User: The target is the DnaK suppressor protein from Nonomuraea glycinis: MTEMSPSERATIHELLDADRKQTTARVAMLRSDLDEITSSSALTGADDEHDPEGSSTAFERAHAQSLLDQALNHLGELDEAVERLRDGSYGICVKCGNRIPVERLLILPAARTCVLCAPRRR

The starting nanobody, numbered sequentially like the target, is: QVQLQESGGGLVQPGGSLRLSCAASGDISDIQLMGWYRQSPGKQRELVATIRVDGITAHVYSVKGRFTISRENAKNAWYLQMNSLKPEDTGVYYCHAFSQDLGPSWGQGTQVTVSS

A model of the two together, with the target as the first chain:
Amino acid sequence: MTEMSPSERATIHELLDADRKQTTARVAMLRSDLDEITSSSALTGADDEHDPEGSSTAFERAHAQSLLDQALNHLGELDEAVERLRDGSYGICVKCGNRIPVERLLILPAARTCVLCAPRRR
Amino acid sequence: QVQLQESGGGLVQPGGSLRLSCAASGDISDIQLMGWYRQSPGKQRELVATIRVDGITAHVYSVKGRFTISRENAKNAWYLQMNSLKPEDTGVYYCHAFSQDLGPSWGQGTQVTVSS
């Protein structure tokens, strides 16, 4: 029934901006890590009749790439949440239509669902 | 159960400073959000500032630059430093904690009065 107050909206926007700044810094760090792995491999000049990196290096690169993909996806979610603030749809669970409790939004400002409707991990 | 105890309220002149403290005890291991709310005479309780377990803070616009929330994990405590106080900051200040398992917890409140 009660819509989000202007003060609450401004607070949520500030949290989204903070999360975005933090996530952007993490993206930059992960890109730098991947560039260092690439530069190291190029400098060693390993020629390959067999896999020269071994499974450890390949695992480290794949792990860093996975973290980068997750961070980039999170940036998209944050941008979408800002749009929901602008168009007035923010804070409503997309599955059940109930208002998401403000405490959940203060913790996870990009959330689209209440706790009960949140997806299970697969 | 989480128990919260505020301290540090009082009477202060405009432009003055106060530091509020909140001490938490009980089932505190799952607290995800800590904060401060206030209630002015004749109004509903409203958010002032929050701090998440990852250290991210937020302050409502009316107190930005004047109030700072912080926490001290070793003491299970969080604080509100209030500078440049104005008469409109007058009210009862409540510390607040939230965990998904226990929901919100509130202190009993501490009075802050800003008056000449």

Reply: All structures and binding changes here are computer predictions, not laboratory measurements.

User: What consequence do alanine in place of the binder's His59 and tyrosine in place of Pro104 have for binding?

Reply: Predicted binding becomes weaker. CDR2 position 59 loses its backbone hydrogen bond to target Glu14, while Tyr104 in CDR3 gains packing and a hydrogen bond with target Glu103. The loss may outweigh the gain, but the replacements aren't separated.

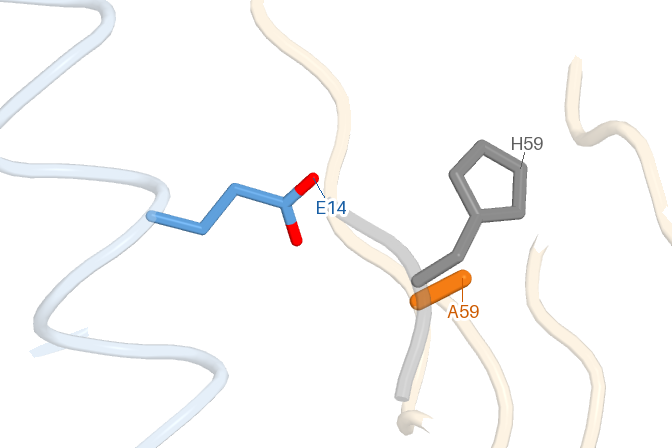
Alanine replaces His59 near Glu14, with the old side chain gray, the new orange and target residues blue. The close-ups each come from a single predicted structure, whose polar contacts are dashed; only those that persist from model to model count as bonds in the text.

User: Is binding preserved, improved or reduced with leucine in place of Arg52 and lysine in place of Phe98?

Reply: Greatly reduced in the prediction, with no reliable pose. Arg52 in CDR2 had a salt bridge to target Asp19, plus packing and a hydrogen bond to target Ile107's backbone. Phe98 in CDR3 rested against Glu103 and Ile107. Either loss could matter.

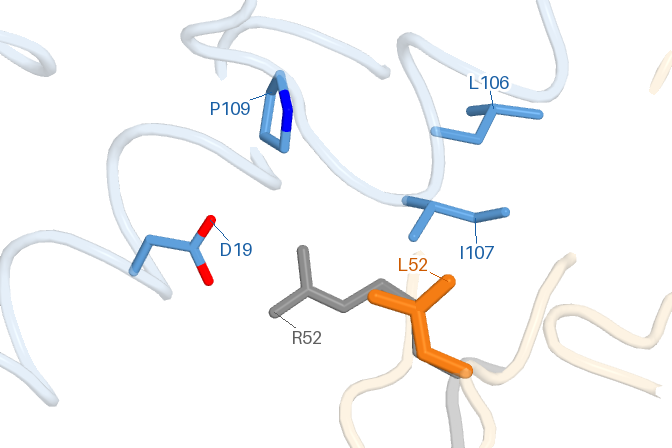
Leucine replaces Arg52, overlaid on the earlier pose near Asp19, Leu106 and Ile107.

User: Weaker or stronger: tryptophan in place of Gln32 and asparagine in place of Ile56?

Reply: Weaker, as modelled, and the placement becomes uncertain. Gln32 in CDR1 lay against target Ile107, whereas Ile56 in CDR2 only grazed the target. Tryptophan may be too bulky, though either replacement could be responsible.

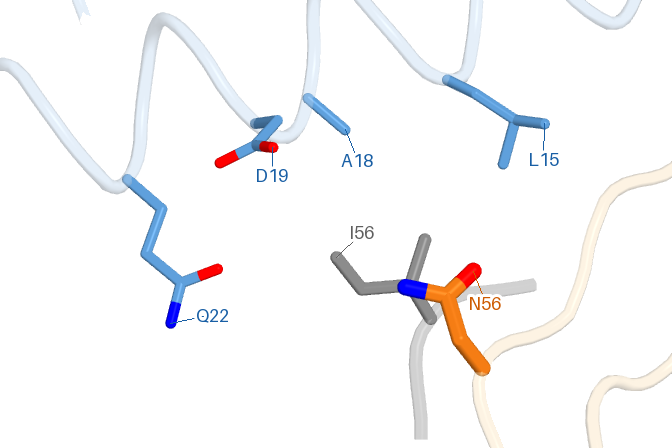
Asparagine replaces Ile56 beside Leu15, Ala18, Asp19 and Gln22.

User: Could serine in place of Thr57 and aspartate in place of Gln100 give a tighter hold?

Reply: Yes, a tighter predicted hold, making this the running best. CDR3's Asp100 forms a salt bridge with target Arg104 and packs against Val115, which glutamine only brushed. Binder His96 gains packing and a hydrogen bond with target Glu103, and binder Asp54 no longer sits near the like-charged Asp19. Ser57 in CDR2 remains peripheral, so aspartate seems the likelier contributor.

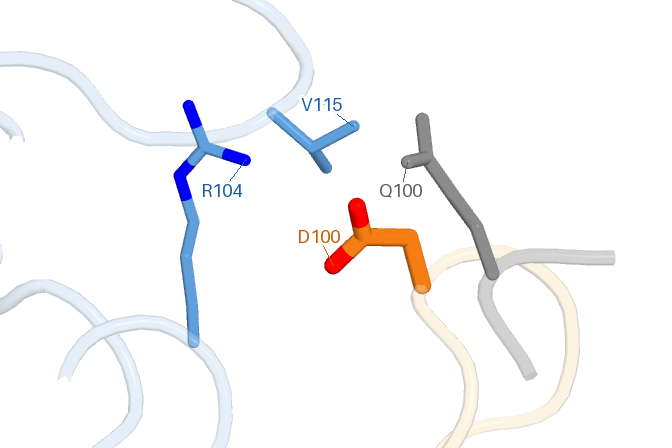
Aspartate replaces Gln100 near Arg104 and Val115.

User: Tell me whether leucine in place of both Thr50 and Phe98 affects binding.

Reply: It seems to: predicted binding weakens. Leu50 in CDR2 adds packing against target Leu15 and Leu106, and Leu98 keeps phenylalanine's partners. However, binder His96 loses its hydrogen bond, Leu33 and Leu47 lose some packing, and Asp54 approaches target Asp19 again, suggesting a less favorable seating.

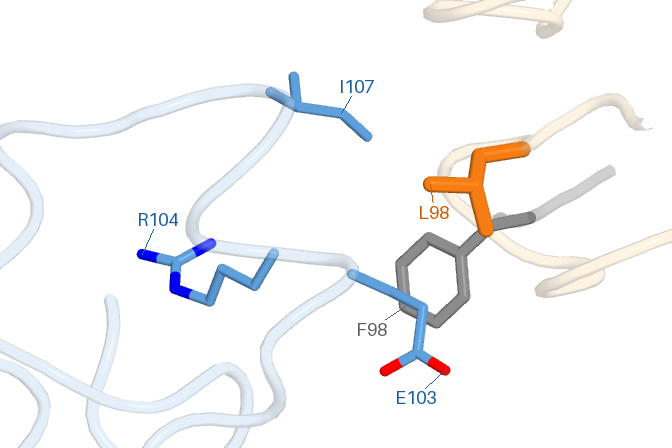
Leucine replaces Phe98 beside Glu103, Arg104 and Ile107.

User: Describe the change in predicted affinity with tyrosine in place of Gln32.

Reply: Predicted affinity falls sharply, and no dependable pose emerges. The spot glutamine occupied against target Ile107 may not accommodate an aromatic ring.

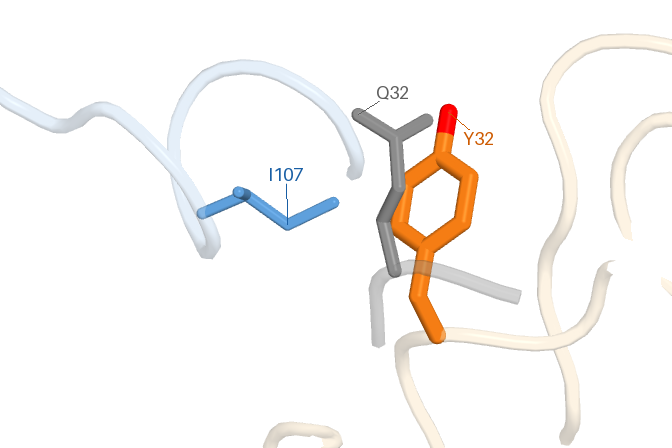
Tyrosine replaces Gln32 next to Ile107.

User: What does leucine in place of Gln32 do to binding?

Reply: Modelled binding becomes weaker. Leucine still meets target Ile107, but binder Asp100 loses its packing against Val115. Extra hydrophobicity apparently doesn't help here, though the contacts don't clearly show why.

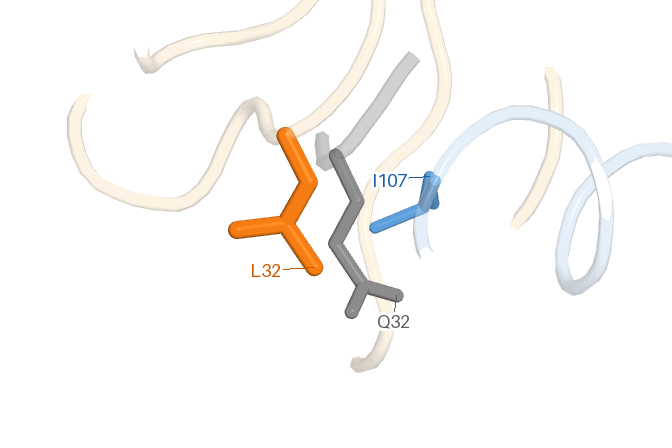
Leucine replaces Gln32 next to Ile107.

User: Is binding preserved, improved or reduced with arginine in place of Asp100?

Reply: Reduced, by prediction. The salt bridge to target Arg104 and packing on Val115 disappear, as do binder His96's contacts with Glu103. Arginine finds no stable partner, plausibly because it faces another positive charge.

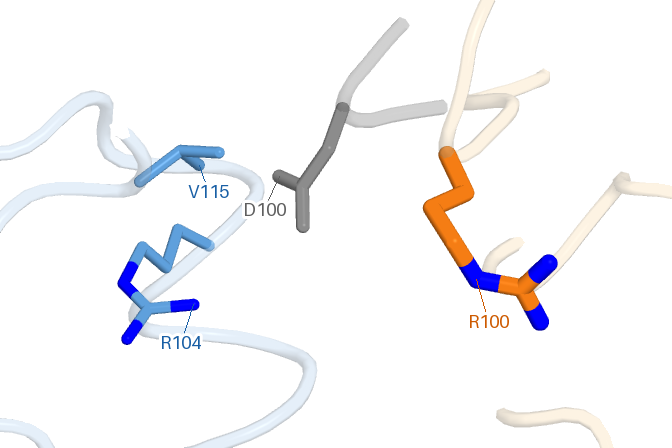
Arginine replaces Asp100 near Arg104 and Val115.

User: Weaker or stronger: lysine in place of Leu33?

Reply: Much weaker in the model, with no trustworthy pose. This CDR1 leucine nestled against target Glu103, Leu106 and Ile107. Burying a charge on that largely hydrophobic patch is probably costly, even with a glutamate nearby.

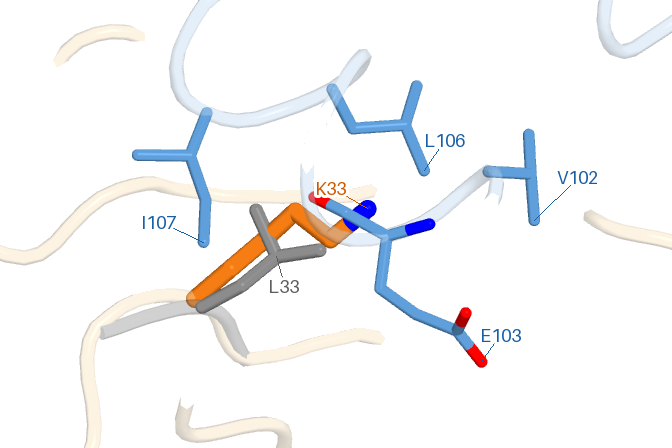
Lysine replaces Leu33, overlaid on the earlier pose near Glu103, Leu106 and Ile107.

User: Could glutamate in place of Leu33 and asparagine in place of Ser57 tighten the hold?

Reply: No, the predicted hold is far looser and the pose unresolved. Glutamate would put a charge on the same patch, beside the target's negative Glu103. Ser57 only skimmed target Leu15, so position 33 is the likelier cause.

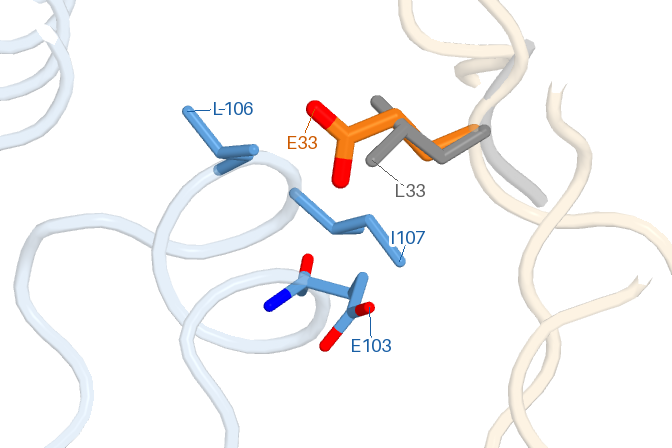
Glutamate replaces Leu33, overlaid on the earlier pose near Glu103, Leu106 and Ile107.

User: Tell me whether glycine in place of Ala58 affects binding.

Reply: It seems to: computed binding weakens. Alanine's methyl group in CDR2 packed against target Leu15, which glycine hardly reaches, and binder His96 loses its hydrogen bond. That small contact may help seat the nanobody.

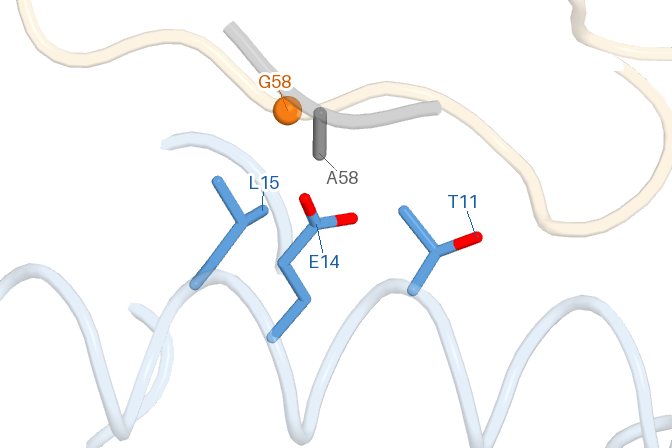
Glycine replaces Ala58 near Thr11, Glu14 and Leu15.

User: How does predicted affinity change with leucine in place of Phe98 and serine in place of Asp100?

Reply: Predicted affinity falls steeply, leaving no convincing pose. CDR3 gives up both the ring against target Glu103 and Ile107 and the charge that paired with Arg104. Both losses may contribute.

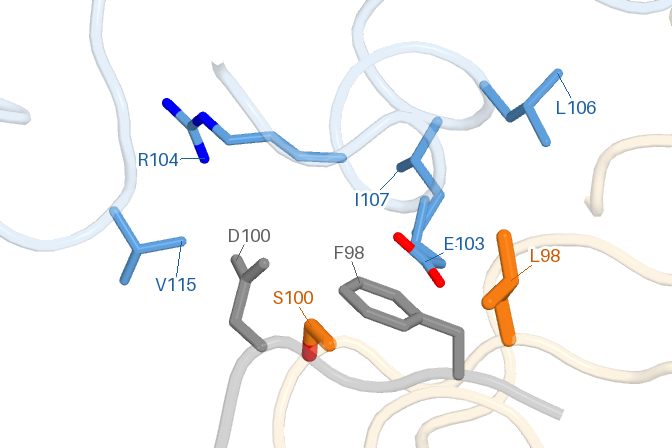
Leucine and serine replace Phe98 and Asp100 near Glu103, Arg104, Ile107 and Val115.

User: What consequence does tyrosine in place of Phe98 have?

Reply: Predicted binding becomes stronger, and this design becomes the running best. Tyrosine keeps the ring against target Glu103 and Ile107. Its hydroxyl may suit the charged surroundings, but no new contact explains the gain.

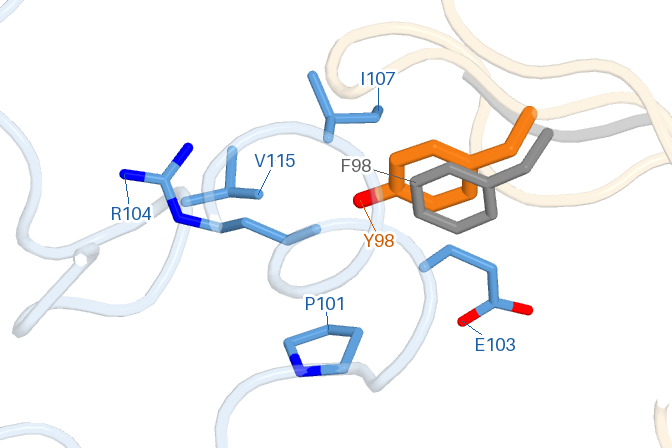
Tyrosine replaces Phe98 near Glu103, Arg104 and Ile107.

User: Is binding preserved, improved or reduced with arginine in place of His96 and alanine in place of Asp100?

Reply: Greatly reduced, as modelled, with no settled pose. His96 in CDR3 hydrogen-bonded to target Glu103, and Asp100 paired with Arg104. Arginine complements glutamate's charge but may fit poorly, and alanine cannot form a salt bridge.

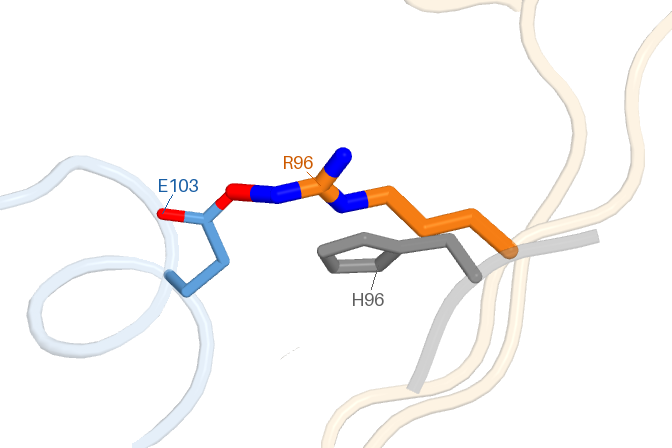
Arginine replaces His96 beside Glu103.

User: Weaker or stronger: phenylalanine in place of both Leu33 and Tyr98?

Reply: Far weaker, by prediction, and the pose is uncertain. Both residues lay against target Glu103 and Ile107. Earlier designs docked with Phe98, which suggests that a ring at 33 crowds the patch.

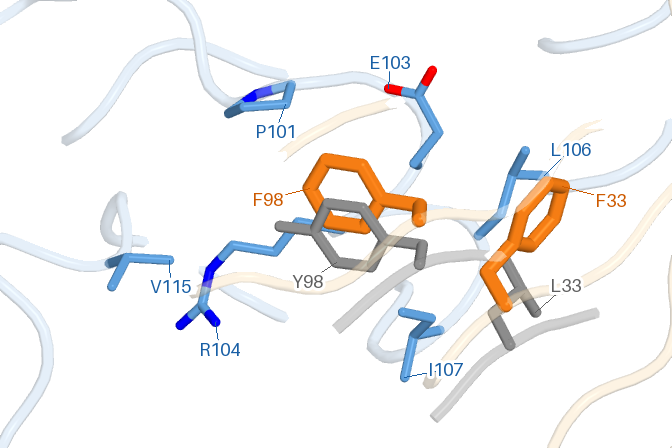
Phenylalanines replace Leu33 and Tyr98 near Glu103, Leu106 and Ile107.

User: Could lysine in place of Ser57 and phenylalanine in place of Tyr98 give a tighter hold?

Reply: No, the predicted hold stays similar, and the running best stands. Lys57 merely grazes target Leu15, as serine did, and Phe98 keeps the packing on Glu103 and Ile107. Either the hydroxyl's advantage is modest or lysine offsets its loss.

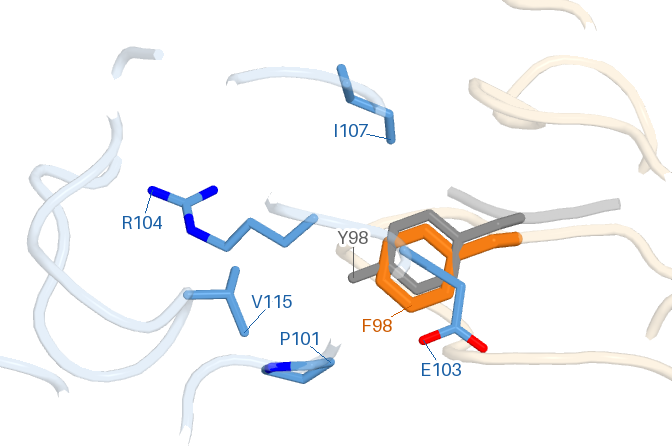
Phenylalanine replaces Tyr98 near Glu103, Arg104 and Ile107.

User: Tell me whether leucine in place of Tyr98 affects binding.

Reply: It seems to: predicted binding weakens greatly, with no reliable placement. This lone replacement suggests that a broad, flat ring covers target Glu103 and Ile107 better than a branched side chain.

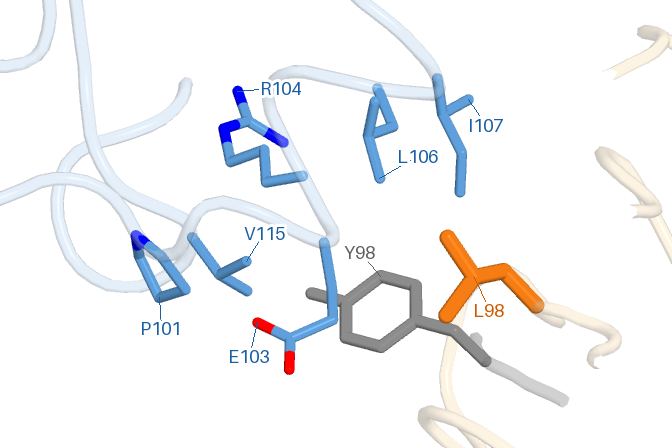
Leucine replaces Tyr98 near Glu103, Arg104 and Ile107.

User: Describe the change in predicted affinity with threonine in place of Arg52 and lysine in place of Pro104.

Reply: Predicted affinity rises, giving a new running best. Binder Lys104 packs against target Glu103 and forms a salt bridge with it, where proline made only glancing contact. Thr52 gives up arginine's bonds to target Asp19 and Ile107, so these appear dispensable here. The new charge pair may drive the gain, but neither replacement appears alone.

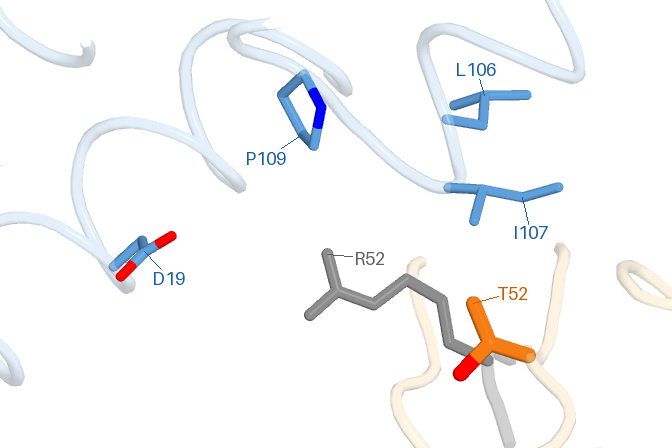
Threonine replaces Arg52 near Asp19, Leu106 and Ile107.

User: What consequence does tyrosine in place of both Gln32 and Asp100 have?

Reply: Predicted binding becomes much weaker, with no credible pose. Tyr100 cannot keep the salt bridge to target Arg104. Gln32 now only brushes target Ile107, but tyrosine there was already damaging alone, so both may contribute.

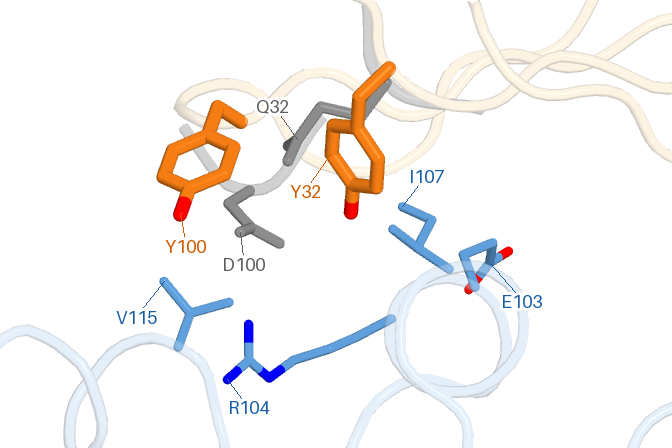
Tyrosines replace Gln32 and Asp100, overlaid on the earlier pose near Arg104, Ile107 and Val115.

User: Which design is best overall?

Reply: The one that adds Thr52, Ser57, Tyr98, Asp100 and Lys104 to the start: QVQLQESGGGLVQPGGSLRLSCAASGDISDIQLMGWYRQSPGKQRELVATITVDGISAHVYSVKGRFTISRENAKNAWYLQMNSLKPEDTGVYYCHAYSDDLGKSWGQGTQVTVSS

Its predicted binding is far better than the starting design's, with moderate confidence in the interface.

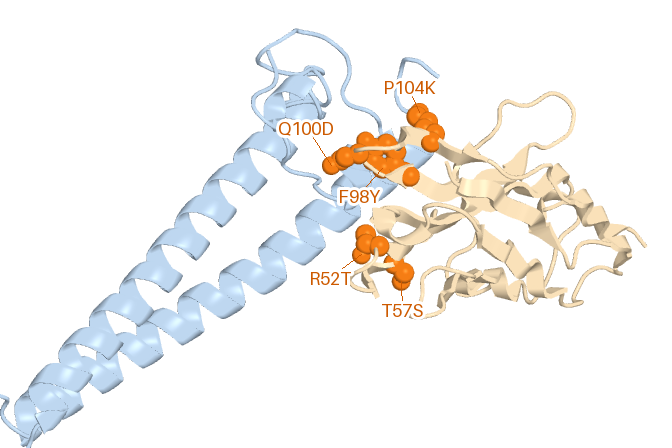
The final complex shows the target in pale blue, the binder in pale orange and the changed side chains as orange spheres.

User: What does this target want from a binder?

Reply: The predictions favor hydrophobic packing on the target helix bearing Glu103, Leu106 and Ile107, supported by matched charges. On the binder, that means leucine at 33 and an aromatic ring at 98, preferably tyrosine. Aspartate at 100 pairs with target Arg104, while His96 and Lys104 engage target Glu103.

On the target's N-terminal helix, Leu15 meets the binder's small Ala58. The binder's framework adds Tyr37 hydrogen-bonding to Glu8, Leu47 against Glu8 and Thr11, Val60 against Ser7, and Lys64 pairing with Glu14.

The predictions disfavor charge and probably extra bulk at binder position 33, rings or leucine at 32, glycine at 58, non-aromatic residues at 98, and giving up the negative charge at 100.